# Mutating a minibinder against a Moritella DUF6314 protein

The target is a DUF6314 domain-containing protein from Moritella.

Target sequence: MQTLTQLWDLLNRLNRFSFKVNADNESVTGWQGKGQGLIKRRASGETEVSQPESGAIVETIERGYYYVSADRKVPMHNQYLWQFKGDYIRLTHLRLGWDKPVFLFDIIENRYDELVTRQSHQCAADNYDASFVLSPDSLAMQWRIQGPKKREVLDYIYSV

Starting binder sequence: EPTLSEEFRAFLVKALASLYRRFENGDEDDDSDRRMQKFYQKVRDSGVTQAEFLSVVDAAEELLQ

Predicted structure:
């Protein structure tokens, strides 16, 4: 089974997330902390008409807490759209739900069966990239965000 | 180097207190989710620092007491 298909199957089974955020020394905003919570999924691909045009999608809604310090937590929410395109998965951040979809990157499988991002030229203020380690019931995903004020690494674990 | 404006900080404090109340009530509806999305969009887009955010958290928690 190809690694990209294994990722797609996992995305359809996710229930939990956790993460740790670390700002580097050059970050103006200085964000540190960790979070955890639950994933609600909405799959659509159940529109059966015109099947050749449809790609499968999974919408993941992350609800939980971000720990600003050891004993201070705040509610948090993220929403993502994952689109299966056969030989890649497209990831979009739904920053205000469907009113503000923001393309992040495409996930491909390289010749070593590793998941990597497909690099493209971006003119946006903040640049997003990621690294991936897939296991049978979890995905370790390291986000890297670089921009004028943000220089952050987020170490995410998505799990069943 | 500009600091977080008084008006914007007050907005964040009230918005966060509202989010705490909704979570305390167990609200998981679309309106609560949208309010969280808007809140964090504003925090991230404005470049609020962790220190400024902790001040907002402290003030919001005081409103809940």
């Amino acid at each position: 089974m190809q690694t990209l298909t294994q990722l797609w199957d996992l995305l359809n089974r996710l229930n939990r997330f956790s993460f740790k955020v670390n700002a580097d020394n050059e970050s103006v905003t200085g964000w540190q902390g960790k979070g955890q919570g639950l994933i609600k999924r909405r799959a659509s691909g159940e529109t059966e008409v015109s099947q050749p045009e449809s790609g499968a999608i999974v919408e993941t809604i992350e609800r939980g807490y971000y720990y600003v310090s050891a004993d201070r937590k705040v509610p948090m929410h993220n929403q993502y759209l994952w689109q299966f395109k056969g030989d890649y998965i497209r990831l979009t951040h739904l920053r205000l739900g469907w009113d503000k979809p923001v393309f992040l990157f495409d996930i491909i499988e390289n010749r070593y069966d590793e998941l990597v991002t497909r690099q493209s030229h971006q003119c946006a203020a903040d640049n997003y990239d990621a690294s991936f380690v897939l296991s049978p019931d979890s995905l370790a995903m390291q986000w890297r965000i670089q921009g004028p004020k943000k220089r952050e690494v987020l170490d995410y674990i998505y799990s069943v | 180097e500009p600091t977080l404006s008084e008006e914007f900080r007050a907005f964040l404090v009230k918005a966060l207190a509202s989010l705490y109340r909704r979570f305390e009530n167990g609200d998981e509806d679309d309106d609560s989710d949208r309010r969280m999305q808007k809140f964090y969009q504003k925090v991230r887009d404005s470049g609020v620092t962790q220190a400024e955010f902790l001040s907002v958290v402290d003030a919001a928690e005081e409103l809940l007491q």

All structures and outcomes here are computed predictions rather than measurements, so real binding may differ.

## Q37M

What happens when methionine replaces Q37 in the binder's second helix?

Predicted affinity decreases, and the starting design remains the parent. Glutamine hydrogen-bonds to the target's Q79 and the backbone of G97. Methionine rests against target H77, Q79 and R95 but makes neither bond, which suggests that this spot suits a polar side chain.

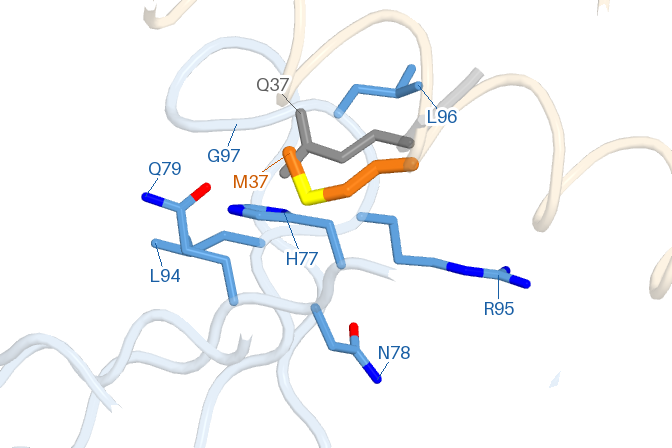
Q37M near target H77, Q79, R95 and G97, with the old side chain in gray, the new one in orange and target residues in blue. Dashes in these pictures mark polar contacts in a single prediction; only those that persist from model to model count as bonds in the text.

## E1P

Does a proline at the binder's N-terminus make a difference?

The candidate comes out about level in the prediction and is not kept. Neither glutamate nor proline holds a lasting contact with the target here, which probably explains the indifference.

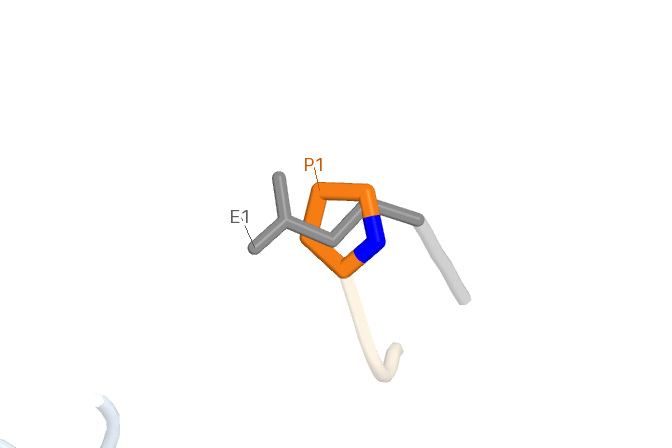
E1P, with no target residue near enough to be drawn.

## R44P

How does the binder fare with proline in place of R44 in helix 2?

The mutation is predicted to impair binding and is dropped. Arginine forms a salt bridge with target E152 and lies against K150, to which its backbone also hydrogen-bonds. Proline only grazes K150 and, lacking a backbone NH, may also disturb the helix.

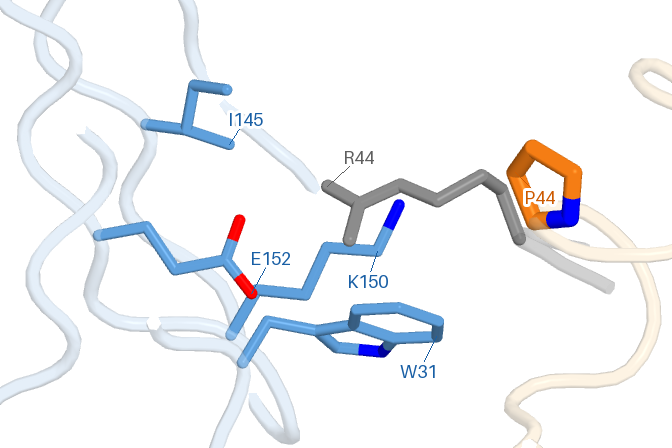
R44P beside target W31, I145, K150 and E152.

## Y40W

What comes of exchanging tyrosine for tryptophan at position 40 in helix 2?

The result is a large predicted gain, and this candidate becomes the parent. Tyrosine lies against target P75 and M76 and hydrogen-bonds to the P75 backbone. Tryptophan preserves that bond and the M76 contact while reaching target W31 and V74. Its double ring appears to cover this hydrophobic patch more fully while still offering a hydrogen-bond donor.

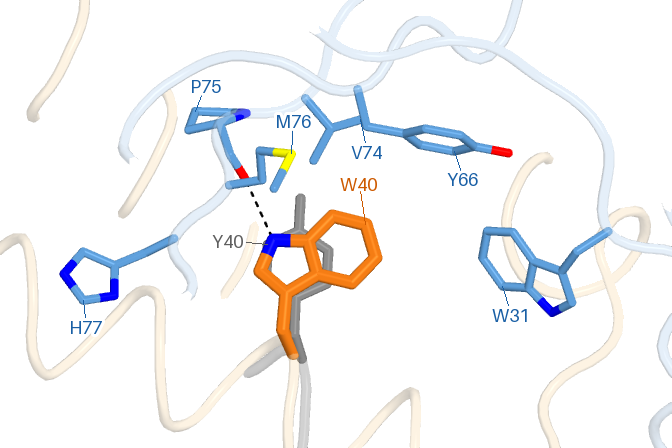
Y40W among target W31, V74, P75 and M76.

## F53R

Can arginine stand in for F53 in the binder's third helix?

Predicted affinity is far lower, so phenylalanine stays. Its ring sits against target W31, V68 and V74, a nonpolar surface where burying a charge is likely to be costly. The mutant cannot be placed reliably on the target, leaving no new contacts to interpret.

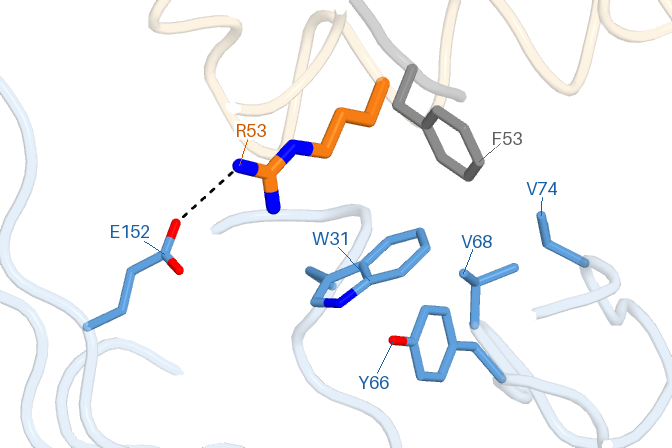
F53R facing target W31, Y66, V68 and V74.

## P2E and W40E

What if glutamates replace both P2, near the binder's N-terminus, and W40?

The pair comes out far behind in the prediction and is discarded. P2 only brushes target V28 and K149, whereas W40 engages target W31, V74, P75 and M76. Neither glutamate finds a stable partner. Losing the tryptophan is the likelier cause, although the two mutations are not tested separately.

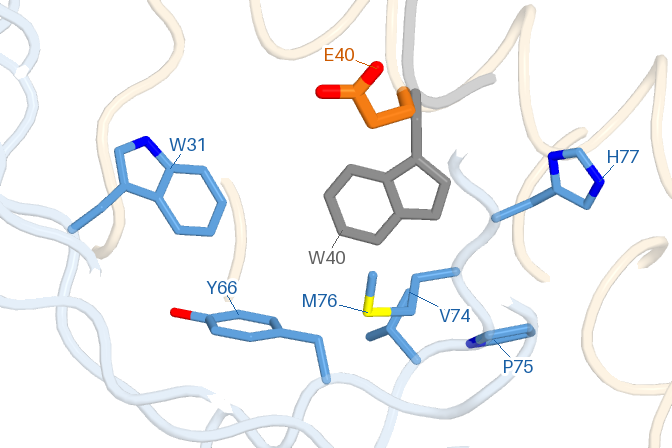
W40E with target W31, V74, P75 and M76.

## F53A

What does trimming the binder's F53 to alanine do?

It brings a large predicted loss, and the parent is unchanged. As with arginine, the binder's placement becomes uncertain. Alanine adds no charge, so the shared problem is probably removal of the ring that covers target W31, V68 and V74 and may also support the binder's fold.

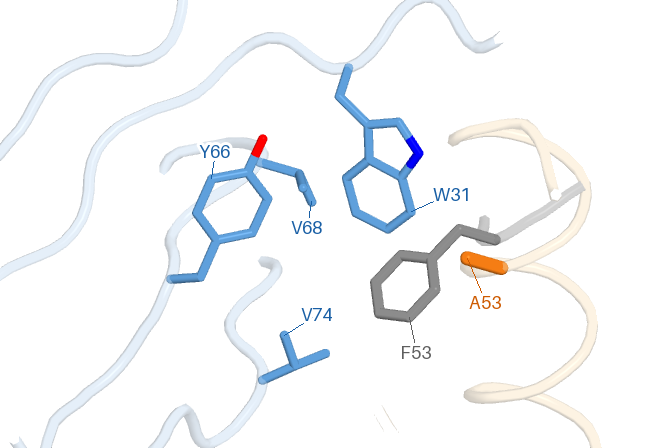
F53A opposite target W31, Y66, V68 and V74.

## V57H

How does histidine compare with valine at position 57 in helix 3?

Predicted affinity decreases sharply, and valine is retained. Valine makes only glancing contact with target R72 and V74. Histidine presses against R72, while binder Y20 loses its hydrogen bond to the target's K73 backbone and binder W40 loses contact with target M76. The bulkier ring may shift the binder on the surface.

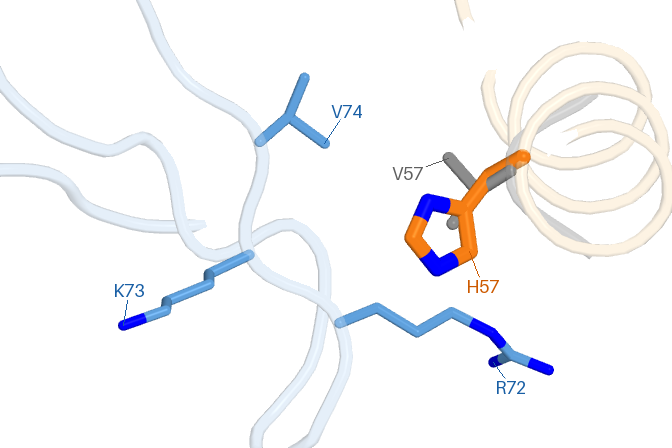
V57H next to target R72, K73 and V74.

## Q50P

What follows from putting proline at position 50, at the start of helix 3?

Predicted affinity is essentially unchanged, and the parent stays. Glutamine leans on target W31 and hydrogen-bonds to Y66 and the backbones of T29 and Q32, whereas proline simply rests on target G30. The contacts do not explain why losing those bonds costs so little, though proline is often tolerated in a helix's first turn.

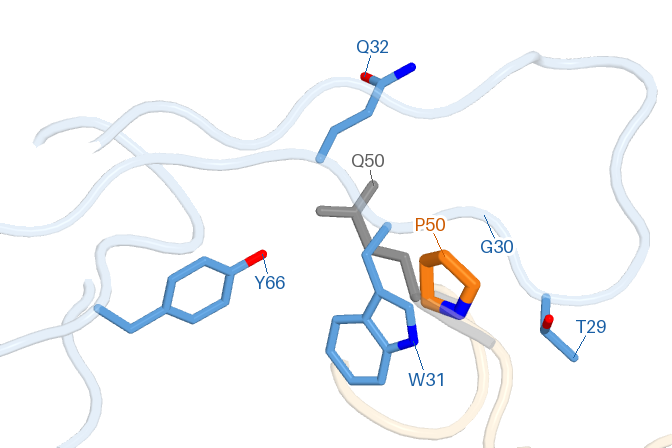
Q50P near target T29, G30, W31, Q32 and Y66.

## V57K

What about lysine in place of the binder's V57?

This candidate comes out behind in the prediction and is set aside. Lysine touches target R72 and V74 more firmly than valine does and hydrogen-bonds to the K73 backbone, but it also brings a positive charge close to R72. Repulsion may contribute, and together with histidine the result suggests that larger polar side chains fit poorly here.

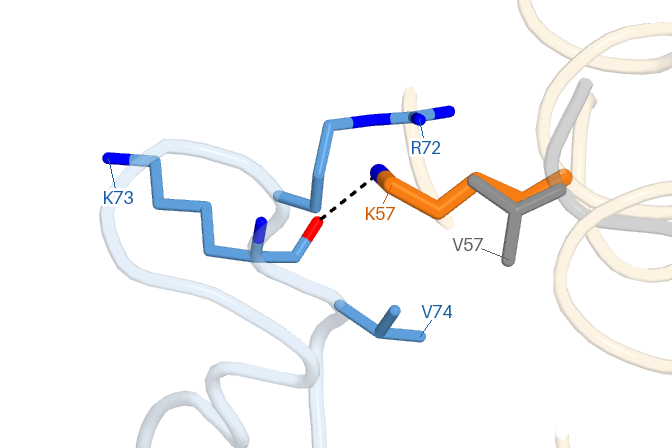
V57K alongside target R72, K73 and V74.

## W40F and Q50R

How does phenylalanine at binder position 40 perform together with arginine at position 50?

The combination is predicted to impair binding, so neither mutation is kept. Phenylalanine still meets target V74 and M76, but it loses W31 and has no side-chain donor for the P75 backbone. Arginine retains the backbone bond to target T29 and trades the bonds to Q32 and Y66 for one to the V68 backbone. Since position 50 tolerates proline, W40F is the more plausible cause, though it is not isolated.

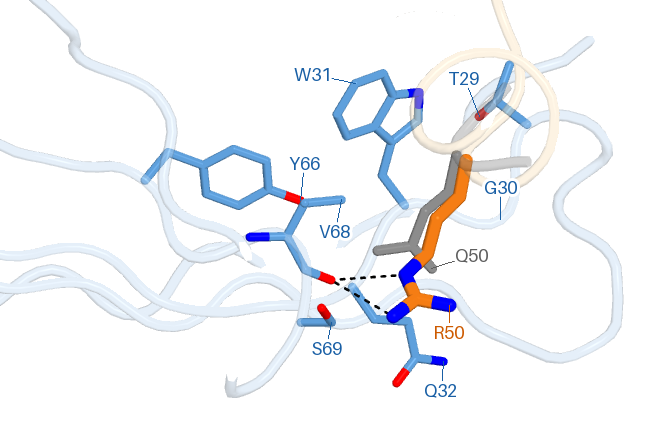
Q50R among target T29, G30, W31, Q32 and V68.

## Q41S

Does shortening Q41 in helix 2 to serine matter?

The prediction hardly moves, and glutamine remains. It lies against target L96 and K100, while serine has no consistent contact with the target. Those interactions therefore seem to contribute little, or to be offset by a new hydrogen bond from binder R44 to target N78.

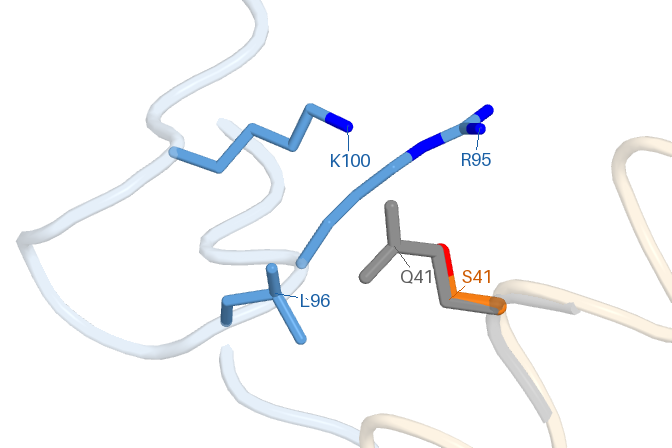
Q41S near target R95, L96 and K100.

## W40S

What is the effect of serine in place of the binder's W40?

Predicted affinity is lower, and tryptophan stays. Serine finds a hydrogen bond to the target's H77 backbone but gives up the bond to P75 and the packing against W31, V74 and M76. A small polar side chain apparently cannot make up for leaving that patch uncovered.

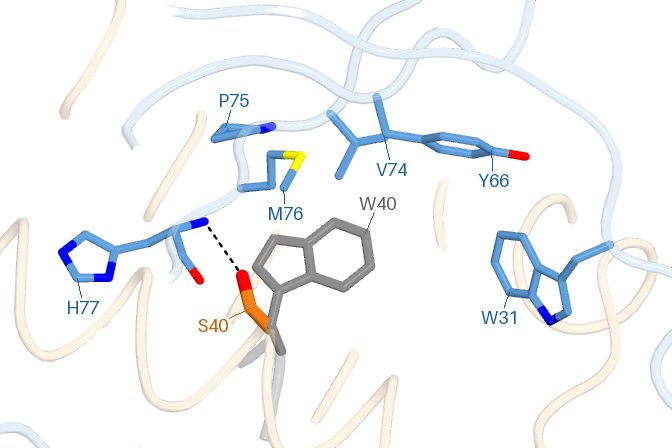
W40S with target W31, V74, P75, M76 and H77.

## E28P and V48L

What results from changing two binder loop residues, E28 to proline and V48 to leucine?

Predicted affinity stays about the same, and neither mutation is carried forward. Proline gives up glutamate's salt bridge with target R63 and only skims that residue. Leucine keeps valine's hydrogen bond to target W31, which comes from the binder's backbone. The salt bridge may be dispensable, although opposing effects of the two mutations could also cancel.

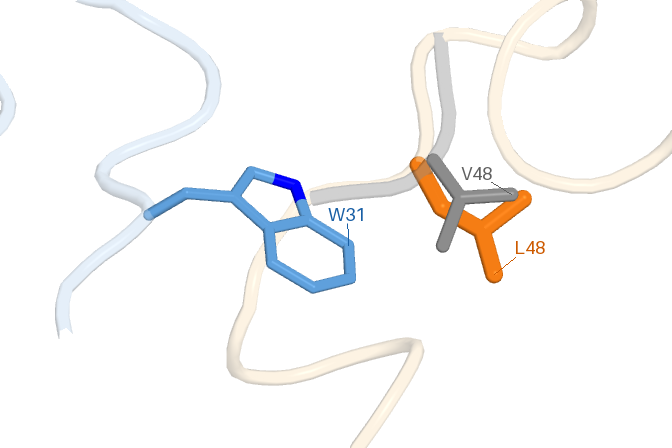
V48L beside target W31.

## S18A and W40Y

What happens when S18 in helix 1 becomes alanine and position 40 returns to tyrosine?

There is a large predicted loss, and both mutations are dropped. Position 18 makes no lasting target contact in either form. Tyrosine keeps only target M76 from tryptophan's partners, and the earlier Y40W result points to this reversal as the cause. The smaller predicted loss with W40S suggests that size alone does not order the variants at position 40.

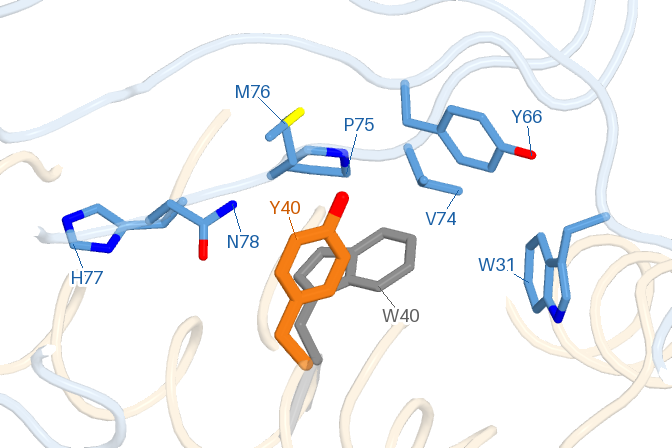
W40Y among target W31, V74, P75 and M76.

## Q37S

How does serine do at position 37 in helix 2?

It is predicted to improve binding and joins Y40W in the parent. Glutamine touches target H77 and L96 and hydrogen-bonds to Q79, whereas serine hydrogen-bonds directly to H77. Nearby, binder Q41 now meets target R95, and binder R44 meets target K150. Given methionine's earlier predicted loss, a short polar side chain may let the helix settle more comfortably while still supplying a hydrogen bond.

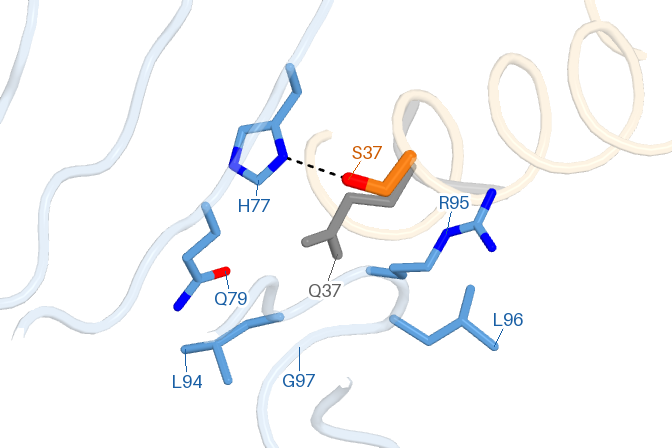
Q37S near target H77, Q79, R95 and L96.

## V48E

What does glutamate do in place of V48, in the binder's loop between helices 2 and 3?

The candidate comes out behind in the prediction, so valine is kept. Both residues make the same backbone hydrogen bond to target W31, and the contacts at this position leave the result unexplained. Nearby, binder Q50 loses its hydrogen bond to target Y66, though Q50P sheds that bond with little effect. Since leucine is tolerated alongside E28P, the loop may need a nonpolar side chain here to hold its shape.

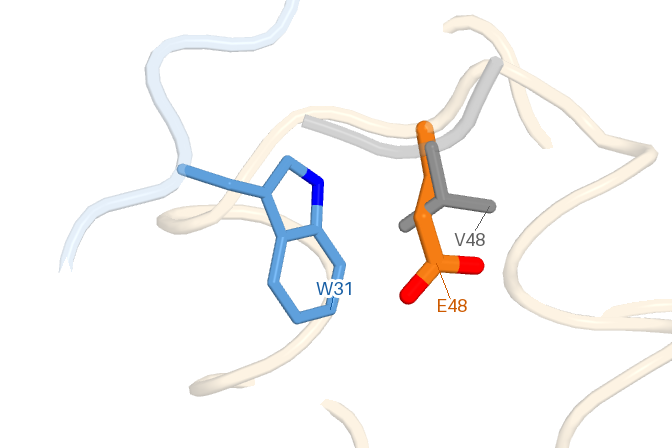
V48E next to target W31.

## K38R

How does arginine compare with lysine at position 38 in helix 2?

There is no appreciable change in predicted affinity, and the parent keeps lysine. Lysine rests against target L96, while arginine makes only light contact with it. The exchange preserves the positive charge, and the loosened contact appears to matter little.

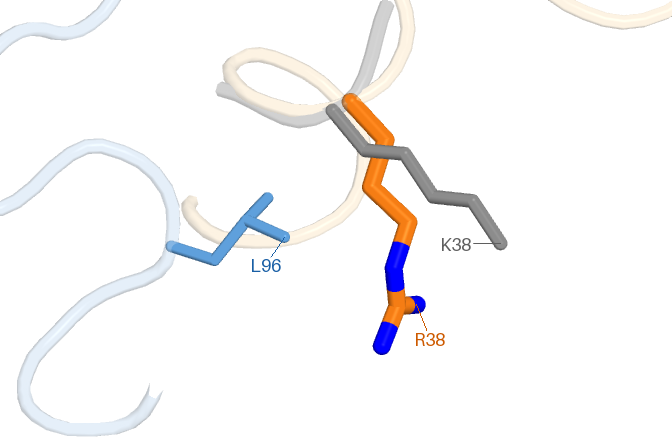
K38R beside target L96.

## M36I and G47D

What comes of pairing isoleucine at position 36 in helix 2 with aspartate at position 47 in the following loop?

Predicted affinity increases, and both mutations enter the parent. Isoleucine lies against the same target residues as methionine, namely P75, M76 and H77. Glycine scarcely reaches target T29, whereas aspartate sits against T29 and K149 and forms a salt bridge with K150, despite also approaching the target's negatively charged D126. The positive charge of binder R44 is no longer close to that of K150. An acidic residue beside two target lysines is a plausible source of the predicted gain, but neither mutation is tested alone, so isoleucine may also contribute.

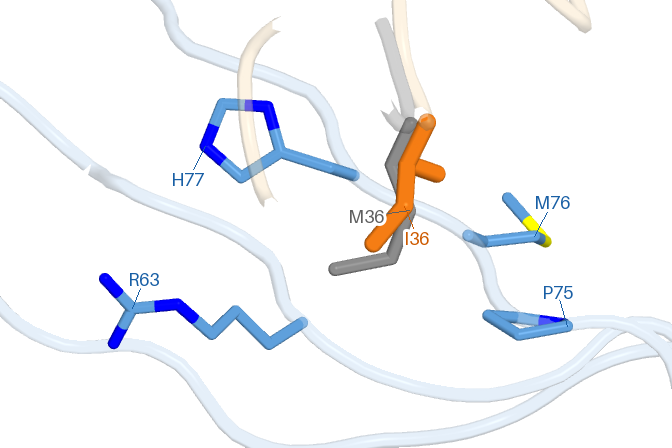
M36I near target R63, P75, M76 and H77.

## The design with M36I, Q37S, Y40W and G47D

Which candidate is best overall?

It is the last one, which carries M36I, Q37S, Y40W and G47D. It comes out far ahead of the starting design in the prediction, and its interface is modelled with confidence.

Final binder sequence: EPTLSEEFRAFLVKALASLYRRFENGDEDDDSDRRISKFWQKVRDSDVTQAEFLSVVDAAEELLQ

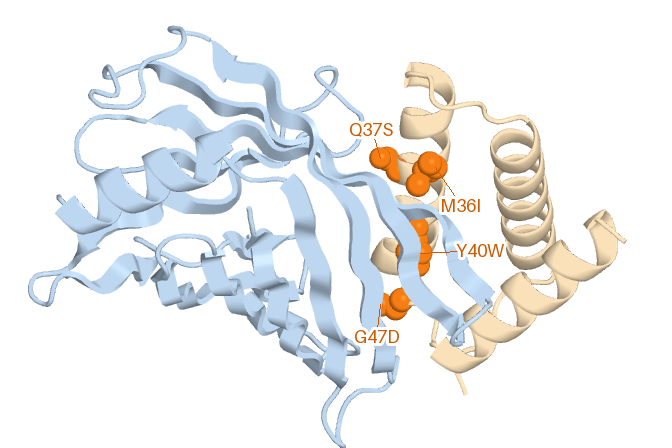
The whole final complex, with the target in pale blue, the binder in pale orange and the side chains that differ from the start as orange spheres.

What does this target want from a binder?

Above all, the predictions favor two aromatic side chains on the hydrophobic patch around target W31, Y66 and V74. Tryptophan at binder position 40 covers this patch, extends to target M76 and hydrogen-bonds to the P75 backbone, while phenylalanine at position 53 shares the same surface. Every candidate that replaces either one shows a predicted loss.

Around this core, the predictions favor a short polar serine at position 37 facing target H77, a compact valine at 57, a nonpolar residue at 48, and arginine at 44 paired with target E152. They also favor isoleucine at 36 in combination with aspartate at 47, near target K149 and K150. Binder positions 1, 28, 38, 41 and 50 appear more forgiving, each accepting a substitution with little predicted change.

The changes to avoid, by these predictions, are removal of either central ring, larger polar or positive side chains at 57 beside target R72, proline at 44, methionine at 37 and glutamate at 48.